Scientist: The target is an HTH merR-type domain-containing protein from the Parcubacteria group, possibly just one domain of it: MKNKNKKYTAGLRILSAKEAKAQKLVKIGEIAQEYRILPSTINFYTREGLLPEDARSIGGYRLYDRDRALAVLKKIEHLQRAKRCTIEEIKKML

The starting binder is a nanobody: QVQLQESGGGLVQAGGSLRLSCAASGSTLRIDIMGWYRQAPGKLRELVAAILDTGRTFYADSVKGRFTISRDNAKNTVYLQMNSLKAEDTAVYYCNAVLVDSDDLEDYWGQGTQVTVSS

The two are predicted to dock like this:
Amino acid sequence: MKNKNKKYTAGLRILSAKEAKAQKLVKIGEIAQEYRILPSTINFYTREGLLPEDARSIGGYRLYDRDRALAVLKKIEHLQRAKRCTIEEIKKML
Amino acid sequence: QVQLQESGGGLVQAGGSLRLSCAASGSTLRIDIMGWYRQAPGKLRELVAAILDTGRTFYADSVKGRFTISRDNAKNTVYLQMNSLKAEDTAVYYCNAVLVDSDDLEDYWGQGTQVTVSS
Repeated sequence: MKNKNKKYTAGLRILSAKEAKAQKLVKIGEIAQEYRILPSTINFYTREGLLPEDARSIGGYRLYDRDRALAVLKKIEHLQRAKRCTIEEIKKML
Repeated sequence: QVQLQESGGGLVQAGGSLRLSCAASGSTLRIDIMGWYRQAPGKLRELVAAILDTGRTFYADSVKGRFTISRDNAKNTVYLQMNSLKAEDTAVYYCNAVLVDSDDLEDYWGQGTQVTVSS
């Protein structure tokens, strides 16, 4: 098993493809394409606690509510444009 | 594969400065994020600073105003200028690089370099 999803087993919902579709959850790639940001940046934000994922797929991919994710990304960008916020400060404001 | 090589660690007195460097090699890959994490004995690894390929930076509260991260994209190298060092900064510092890959995201870690701040 690849190691990319090892950290997220406790307390996290794991959804089949059918369940994820029914809840309208999307993978990082769709968010990255829509917001015009690299997928690795979204992964970084999730890893550092700025953009929590909503679920995991059975295959280990991170799943997000599209509208919530886009709203959080917009807020991170706004705070970062001031160039004065630490990551902890951004977390407090989200 | 990408390999990360840290340098610049060592022993320094409180109030002193160190400059860490981390060079990524073996790469035709685009590196989106480079950064520094640290781990003190008995503690979890924590983010110190990160820098995106756009130049956007992120810092932990504990180092803001004292540490500065920068990168040279032509050399795939990230730097951490550490000023006003404190005993609490004593840790192994690890370089991290995150590469662009659609849905199969990978990151790479260096071996670590020890920073020890004496009083």

Where do they meet?

Colleague: On a mostly helical surface. The nanobody's CDRs cover a hydrophobic patch around target F44 and Y45 and reach target S40 and T41, while its framework meets target R47, E48 and the stretch around I87. Numbering runs sequentially along each chain. Every structure and outcome here is computed, with nothing measured in an assay.

Scientist: In the first round, does I33A/L99I undermine what the starting design does well?

Colleague: Yes, predicted binding worsens. Binder I33 in CDR1 rests on target F44, and L99 in CDR3 grazes target S40. The variant has no reliable placement. Alanine may leave F44 less covered, but either mutation could be responsible, and both are dropped.

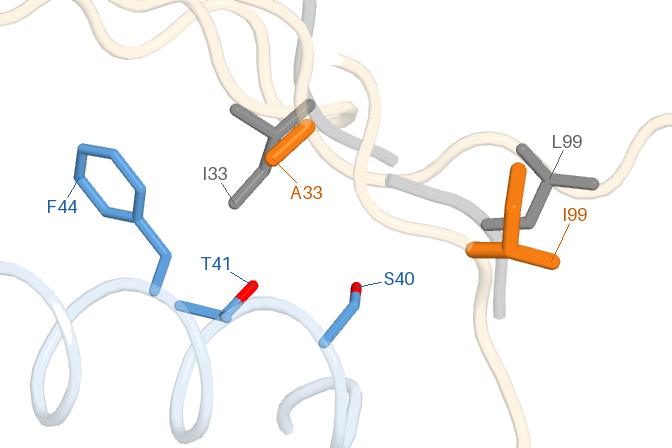
I33A/L99I near target S40, T41 and F44, with old side chains gray, new ones orange and target residues blue. Here and below, any dashes link polar atoms that lie close in one sampled model; the text follows the consensus of the predictions, so the two can differ.

Scientist: F58L, in CDR2: keep or toss?

Colleague: Keep; predicted binding improves. Phenylalanine lies against target F44, Y45, Q80 and I90, whereas leucine retains only Q80. Binder T57 and D103 lose contacts too, so the contacts don't explain the gain. Perhaps a smaller hydrophobic side chain fits more comfortably. This becomes the working design.

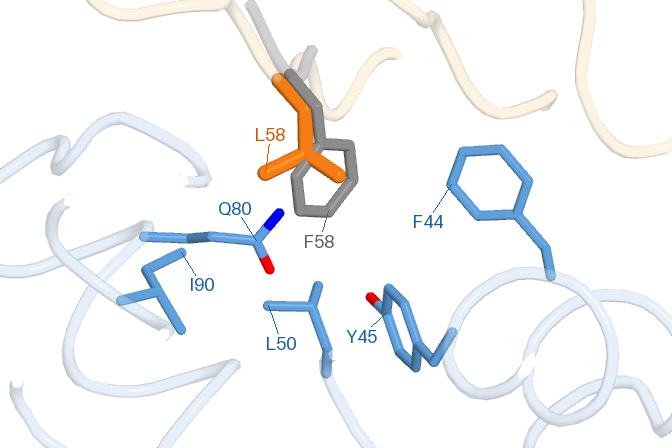
F58L with target F44, Y45, L50, Q80 and I90.

Scientist: Is L52Y/L99Q a stronger binder than the working design, or a weaker one?

Colleague: A much weaker one, by prediction. Binder L52 in CDR2 brushes target T41 and Y45, and L99 skims target S40. Both mutations add polar groups, which can be costly to bury, but the modelled complex is too uncertain to show which matters.

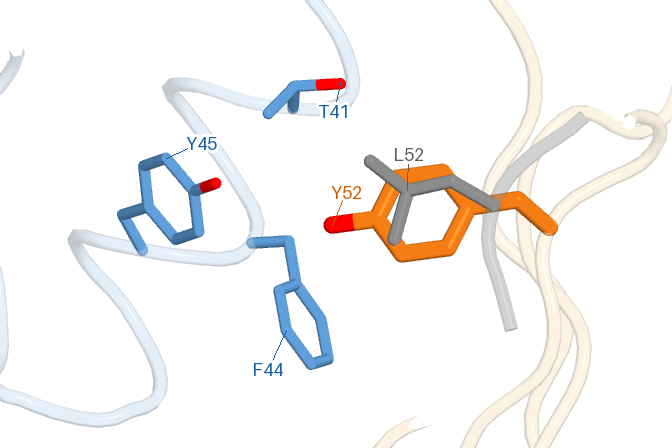
L52Y beside target T41, F44 and Y45.

Scientist: Does Y59F/V100L compromise binding?

Colleague: Yes, severely, in the prediction. Binder Y59 in CDR2 forms a backbone-to-backbone hydrogen bond with target I87, and V100 in CDR3 leans on target L38. No dependable binding position emerges afterwards. Phenylalanine could make the same backbone bond and leucine is still hydrophobic, so the old contacts offer no clear explanation.

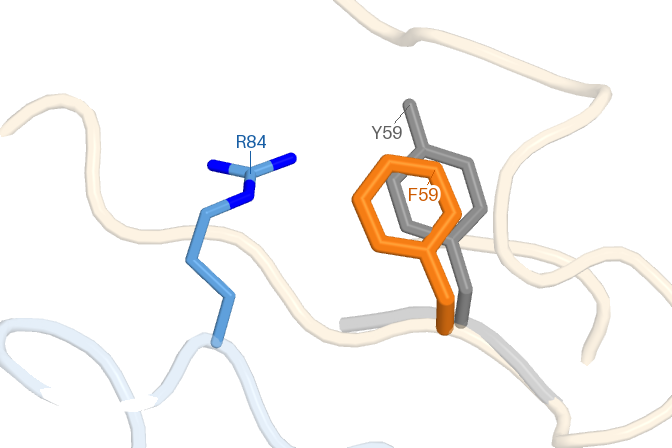
Y59F with target R84.

Scientist: Does L99M/D104E, in CDR3, undermine the working design?

Colleague: No, it is predicted to build on it, and both mutations carry forward. Methionine grazes target S40 just as leucine does. Aspartate lightly touches target N43 and Y61, and glutamate only N43. The hydrophobic character and negative charge are preserved, and nothing in these faint contacts accounts for the improvement.

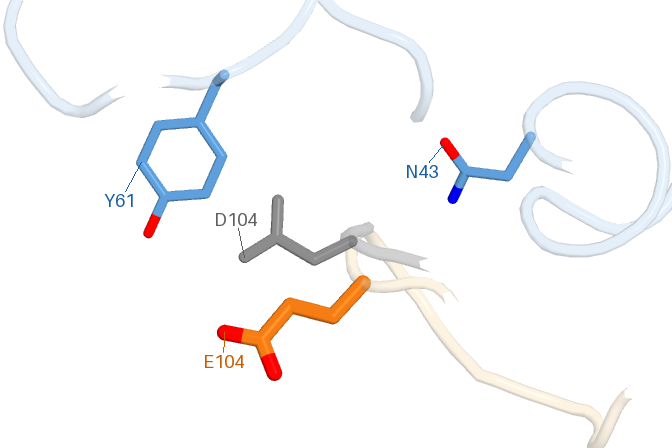
D104E near target N43 and Y61.

Scientist: Keep or toss N96Y?

Colleague: Toss; computed binding falls sharply. Binder N96, at the base of CDR3, hydrogen-bonds to target R47. Tyrosine also makes that bond and adds packing against target F44 and R47. The ring may be too bulky here, and extra contacts need not mean a better fit.

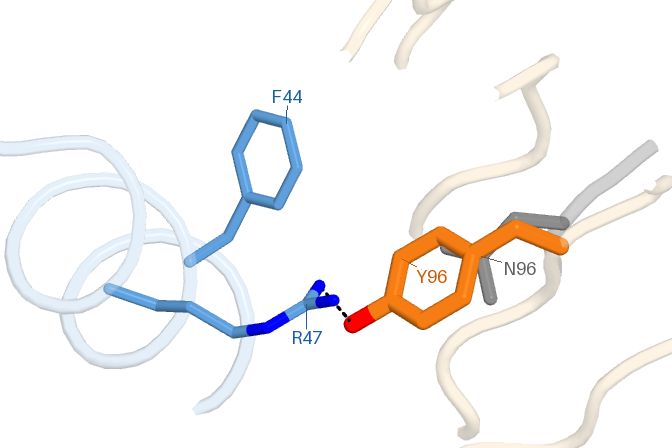
N96Y with target F44 and R47.

Scientist: Which describes A50G better, stronger or weaker?

Colleague: Far weaker, the prediction says. The methyl group of binder A50, at the start of CDR2, sits against target F44. With glycine, the nanobody cannot be placed with confidence. Removing the methyl probably leaves a gap, and glycine may also loosen the strand.

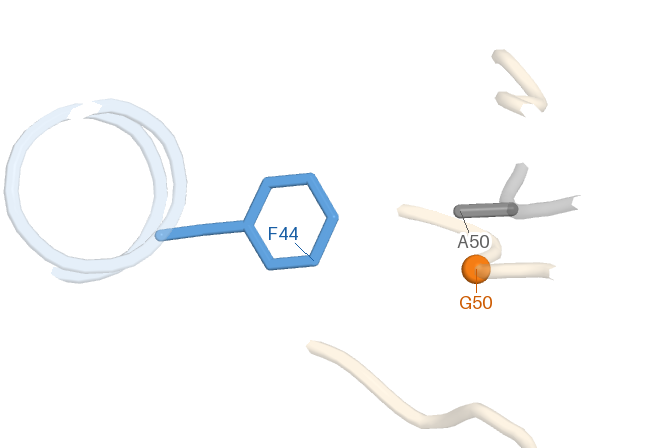
A50G next to target F44.

Scientist: Is binding compromised by D32I/R56G?

Colleague: Yes, the expected loss is large. Binder D32 in CDR1 hydrogen-bonds to target S40 and T41. Isoleucine keeps its packing on target L38 and S40 but cannot make those bonds. In CDR2, glycine gives up the salt bridge R56 now has with target E77, and merely brushes target Q80. New backbone bonds from CDR3 to S40 apparently don't compensate, though neither mutation can be blamed alone.

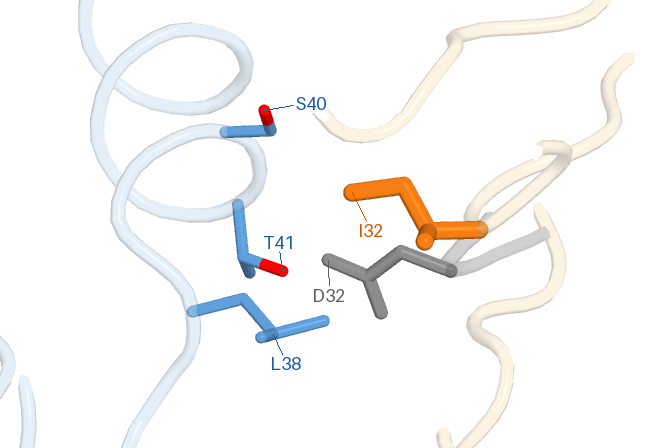
D32I with target L38, S40 and T41.

Scientist: Does R56K undermine the working design?

Colleague: No, it keeps pace in predicted binding. Lysine preserves the salt bridge with target E77. It loses arginine's packing there, but also its closeness to the positively charged target R81. Either basic residue seems to serve, and the working design retains arginine.

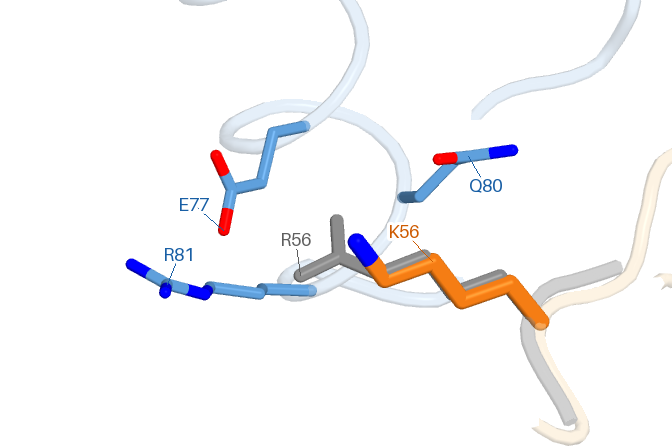
R56K near target E77, Q80 and R81.

Scientist: L52F/T54I, both in CDR2: keep or toss?

Colleague: Keep both; modelled binding improves. Where leucine only skims target T41 and Y45, phenylalanine settles against target F44 and Y45. Binder position 54 has no consistent target contact before or after. Elsewhere, binder E104 gains contact with target Y61, and binder L58 comes away from F44, which it has been touching. Aromatic packing is a plausible reason for the gain, though the pair isn't separated.

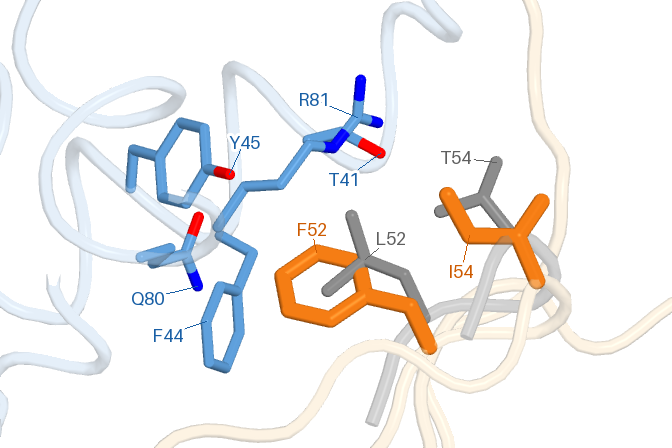
L52F/T54I with target T41, F44, Y45, Q80 and R81.

Scientist: Does I33L/F52L come out stronger or weaker?

Colleague: Weaker, as predicted binding goes. Binder L33 still meets target F44, and L52 meets target F44 and Y45, just as their predecessors do. However, binder D32 loses its hydrogen bonds to target T41, while binder L47 and D53 gain contacts. Side-chain shape may matter, but the contacts don't settle it.

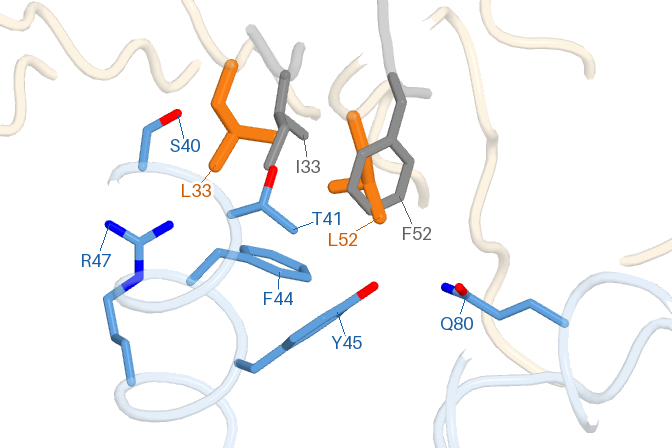
I33L/F52L with target S40, T41, F44, Y45, R47 and Q80.

Scientist: Does V98M/D103G, in CDR3, compromise binding?

Colleague: No, it's a predicted improvement and becomes the working design. Valine only just reaches target S40, F44 and R47, while the longer methionine packs against target S40, N43 and F44. Glycine gives up a faint touch on target N43. Binder I33, L47 and L58 gain contacts, although D32 lets go of target T41, and V100 of target L38. Methionine probably fills spare room, but glycine's flexibility could contribute too.

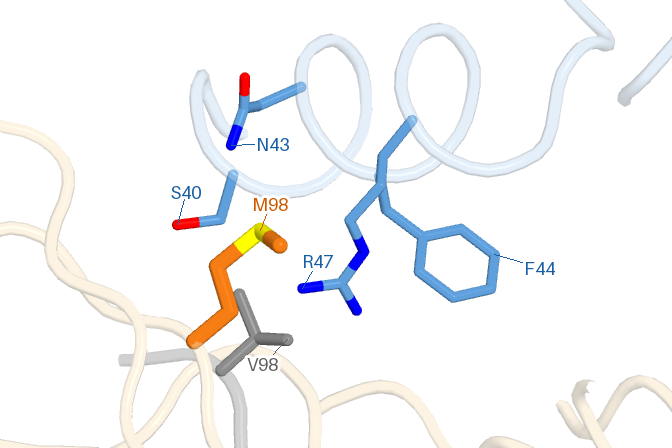
V98M with target S40, N43, F44 and R47.

Scientist: Does A50D undermine the working design?

Colleague: Yes, predicted binding drops steeply. The nanobody adopts a different pose, in which position 50 leaves target F44 and forms a salt bridge with target K74. A charge is probably unwelcome against that ring. Together with A50G, this suggests the spot wants a small nonpolar side chain.

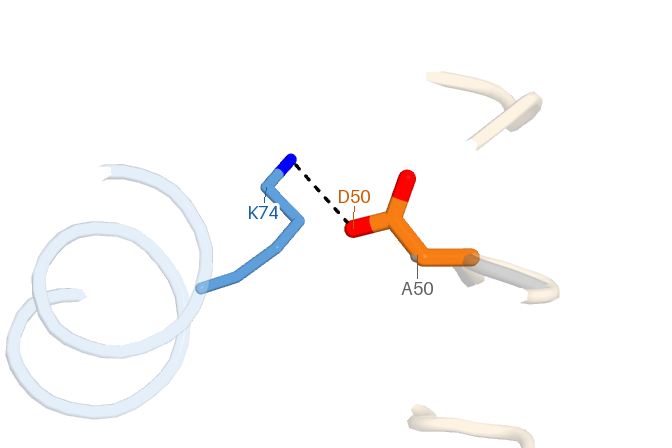
A50D and target K74, with the old binder laid onto the new pose.

Scientist: Keep or toss L58S?

Colleague: Toss; binding is expected to be much worse. Binder L58 now nestles among target F44, T86 and I87, whereas serine hardly reaches I87. Binder F52 also loses target Y45, and framework contacts shift. Leucine outperforms both phenylalanine and serine, which suggests a need for hydrophobic bulk of intermediate size.

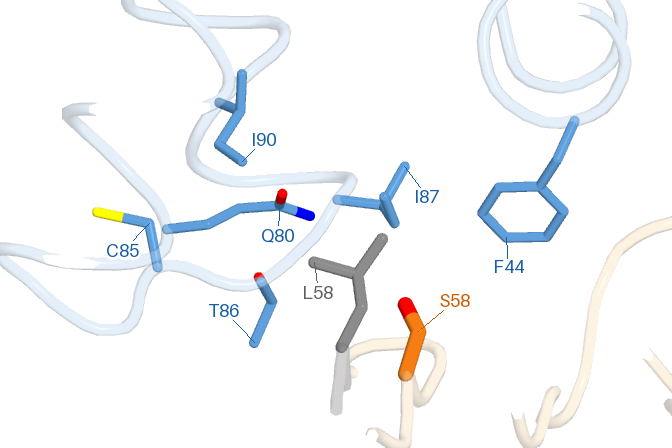
L58S with target F44, Q80, C85, T86, I87 and I90.

Scientist: Is F52H/R56L the stronger or the weaker binder?

Colleague: The weaker, by a wide predicted margin. Binder F52 covers target T41, F44 and Y45, but histidine holds only T41. Binder R56 now lies against target Q80, and leucine packs on both Q80 and R81, removing the like-charge pairing with R81. Binder D32 also regains its bonds to T41. The more polar ring's retreat from the aromatic patch may outweigh all that, though R56L could share the blame.

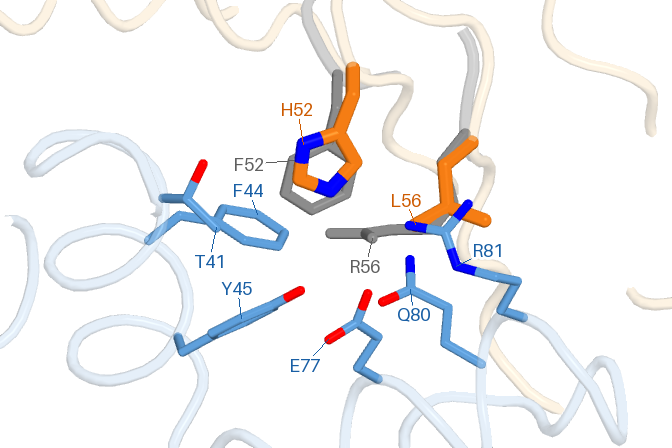
F52H/R56L with target T41, F44, Y45, E77, Q80 and R81.

Scientist: Does M98L/L105P, in CDR3, compromise binding?

Colleague: Yes, it lowers predicted binding. Leucine at 98 keeps target F44 but loses target S40 and N43. Proline at 105 keeps N43 but loses target P39 and S40. Binder I33 also slips off S40, while D32 again bonds to target T41. Thinner coverage of this helix is a likely cause, and proline may also constrain the loop.

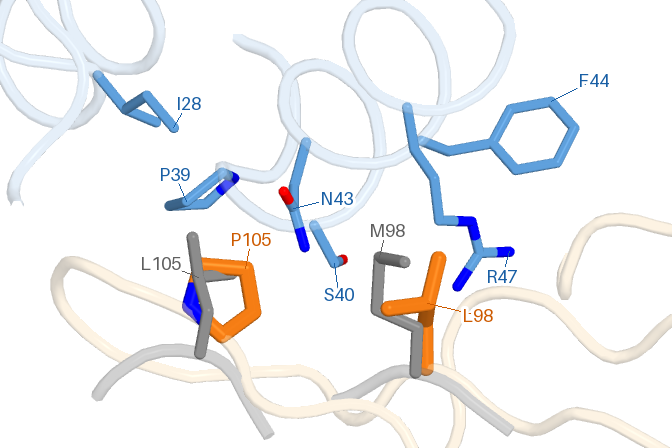
M98L/L105P with target I28, P39, S40, N43, F44 and R47.

Scientist: Which design is best overall?

Colleague: The one carrying L52F/T54I/F58L/V98M/L99M/D103G/D104E. It is predicted to bind far better than the start, with a confidently modelled interface: QVQLQESGGGLVQAGGSLRLSCAASGSTLRIDIMGWYRQAPGKLRELVAAIFDIGRTLYADSVKGRFTISRDNAKNTVYLQMNSLKAEDTAVYYCNAMMVDSGELEDYWGQGTQVTVSS

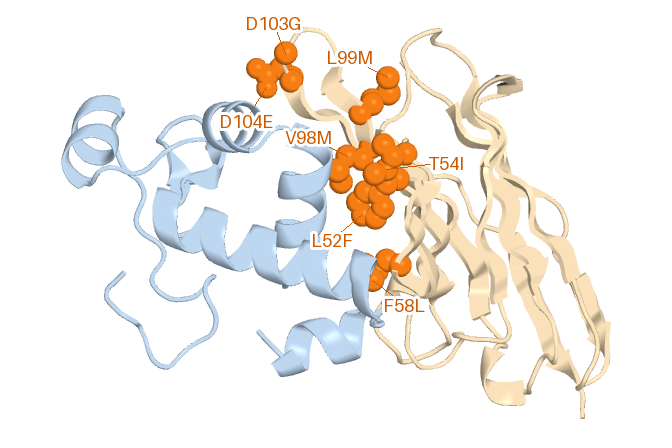
The whole final complex, with the target pale blue, the binder pale orange and side chains that differ from the start as orange spheres.

Scientist: So what does this target want from a binder?

Colleague: The predictions favor a closely fitted hydrophobic cover over target F44, supplied by binder I33, A50, F52, L58 and M98. Single mutations support a small nonpolar residue at 50 and a medium hydrophobic one at 58. Paired mutations point, less firmly, to phenylalanine at 52, isoleucine at 33, and methionine at 98 with leucine at 105 along target S40 and N43.

Polar contacts surround that core. Binder D32 bonds to target S40, Y37 to target R47 and E48, and N96 and D107 to target R47. Binder Y59, D61 and K64 hold the target stretch from R84 to E88. Several of these are never varied, so their importance is inferred from structure alone. Position 56 accepts arginine or lysine where they are compared.

The predictions argue against glycine or a negative charge at 50, serine at 58 and a bulky ring at 96, and more tentatively against polar rings at 52 or a hydrophobic replacement for D32. They favor side chains that fit the space around target F44 over ones that simply add contacts.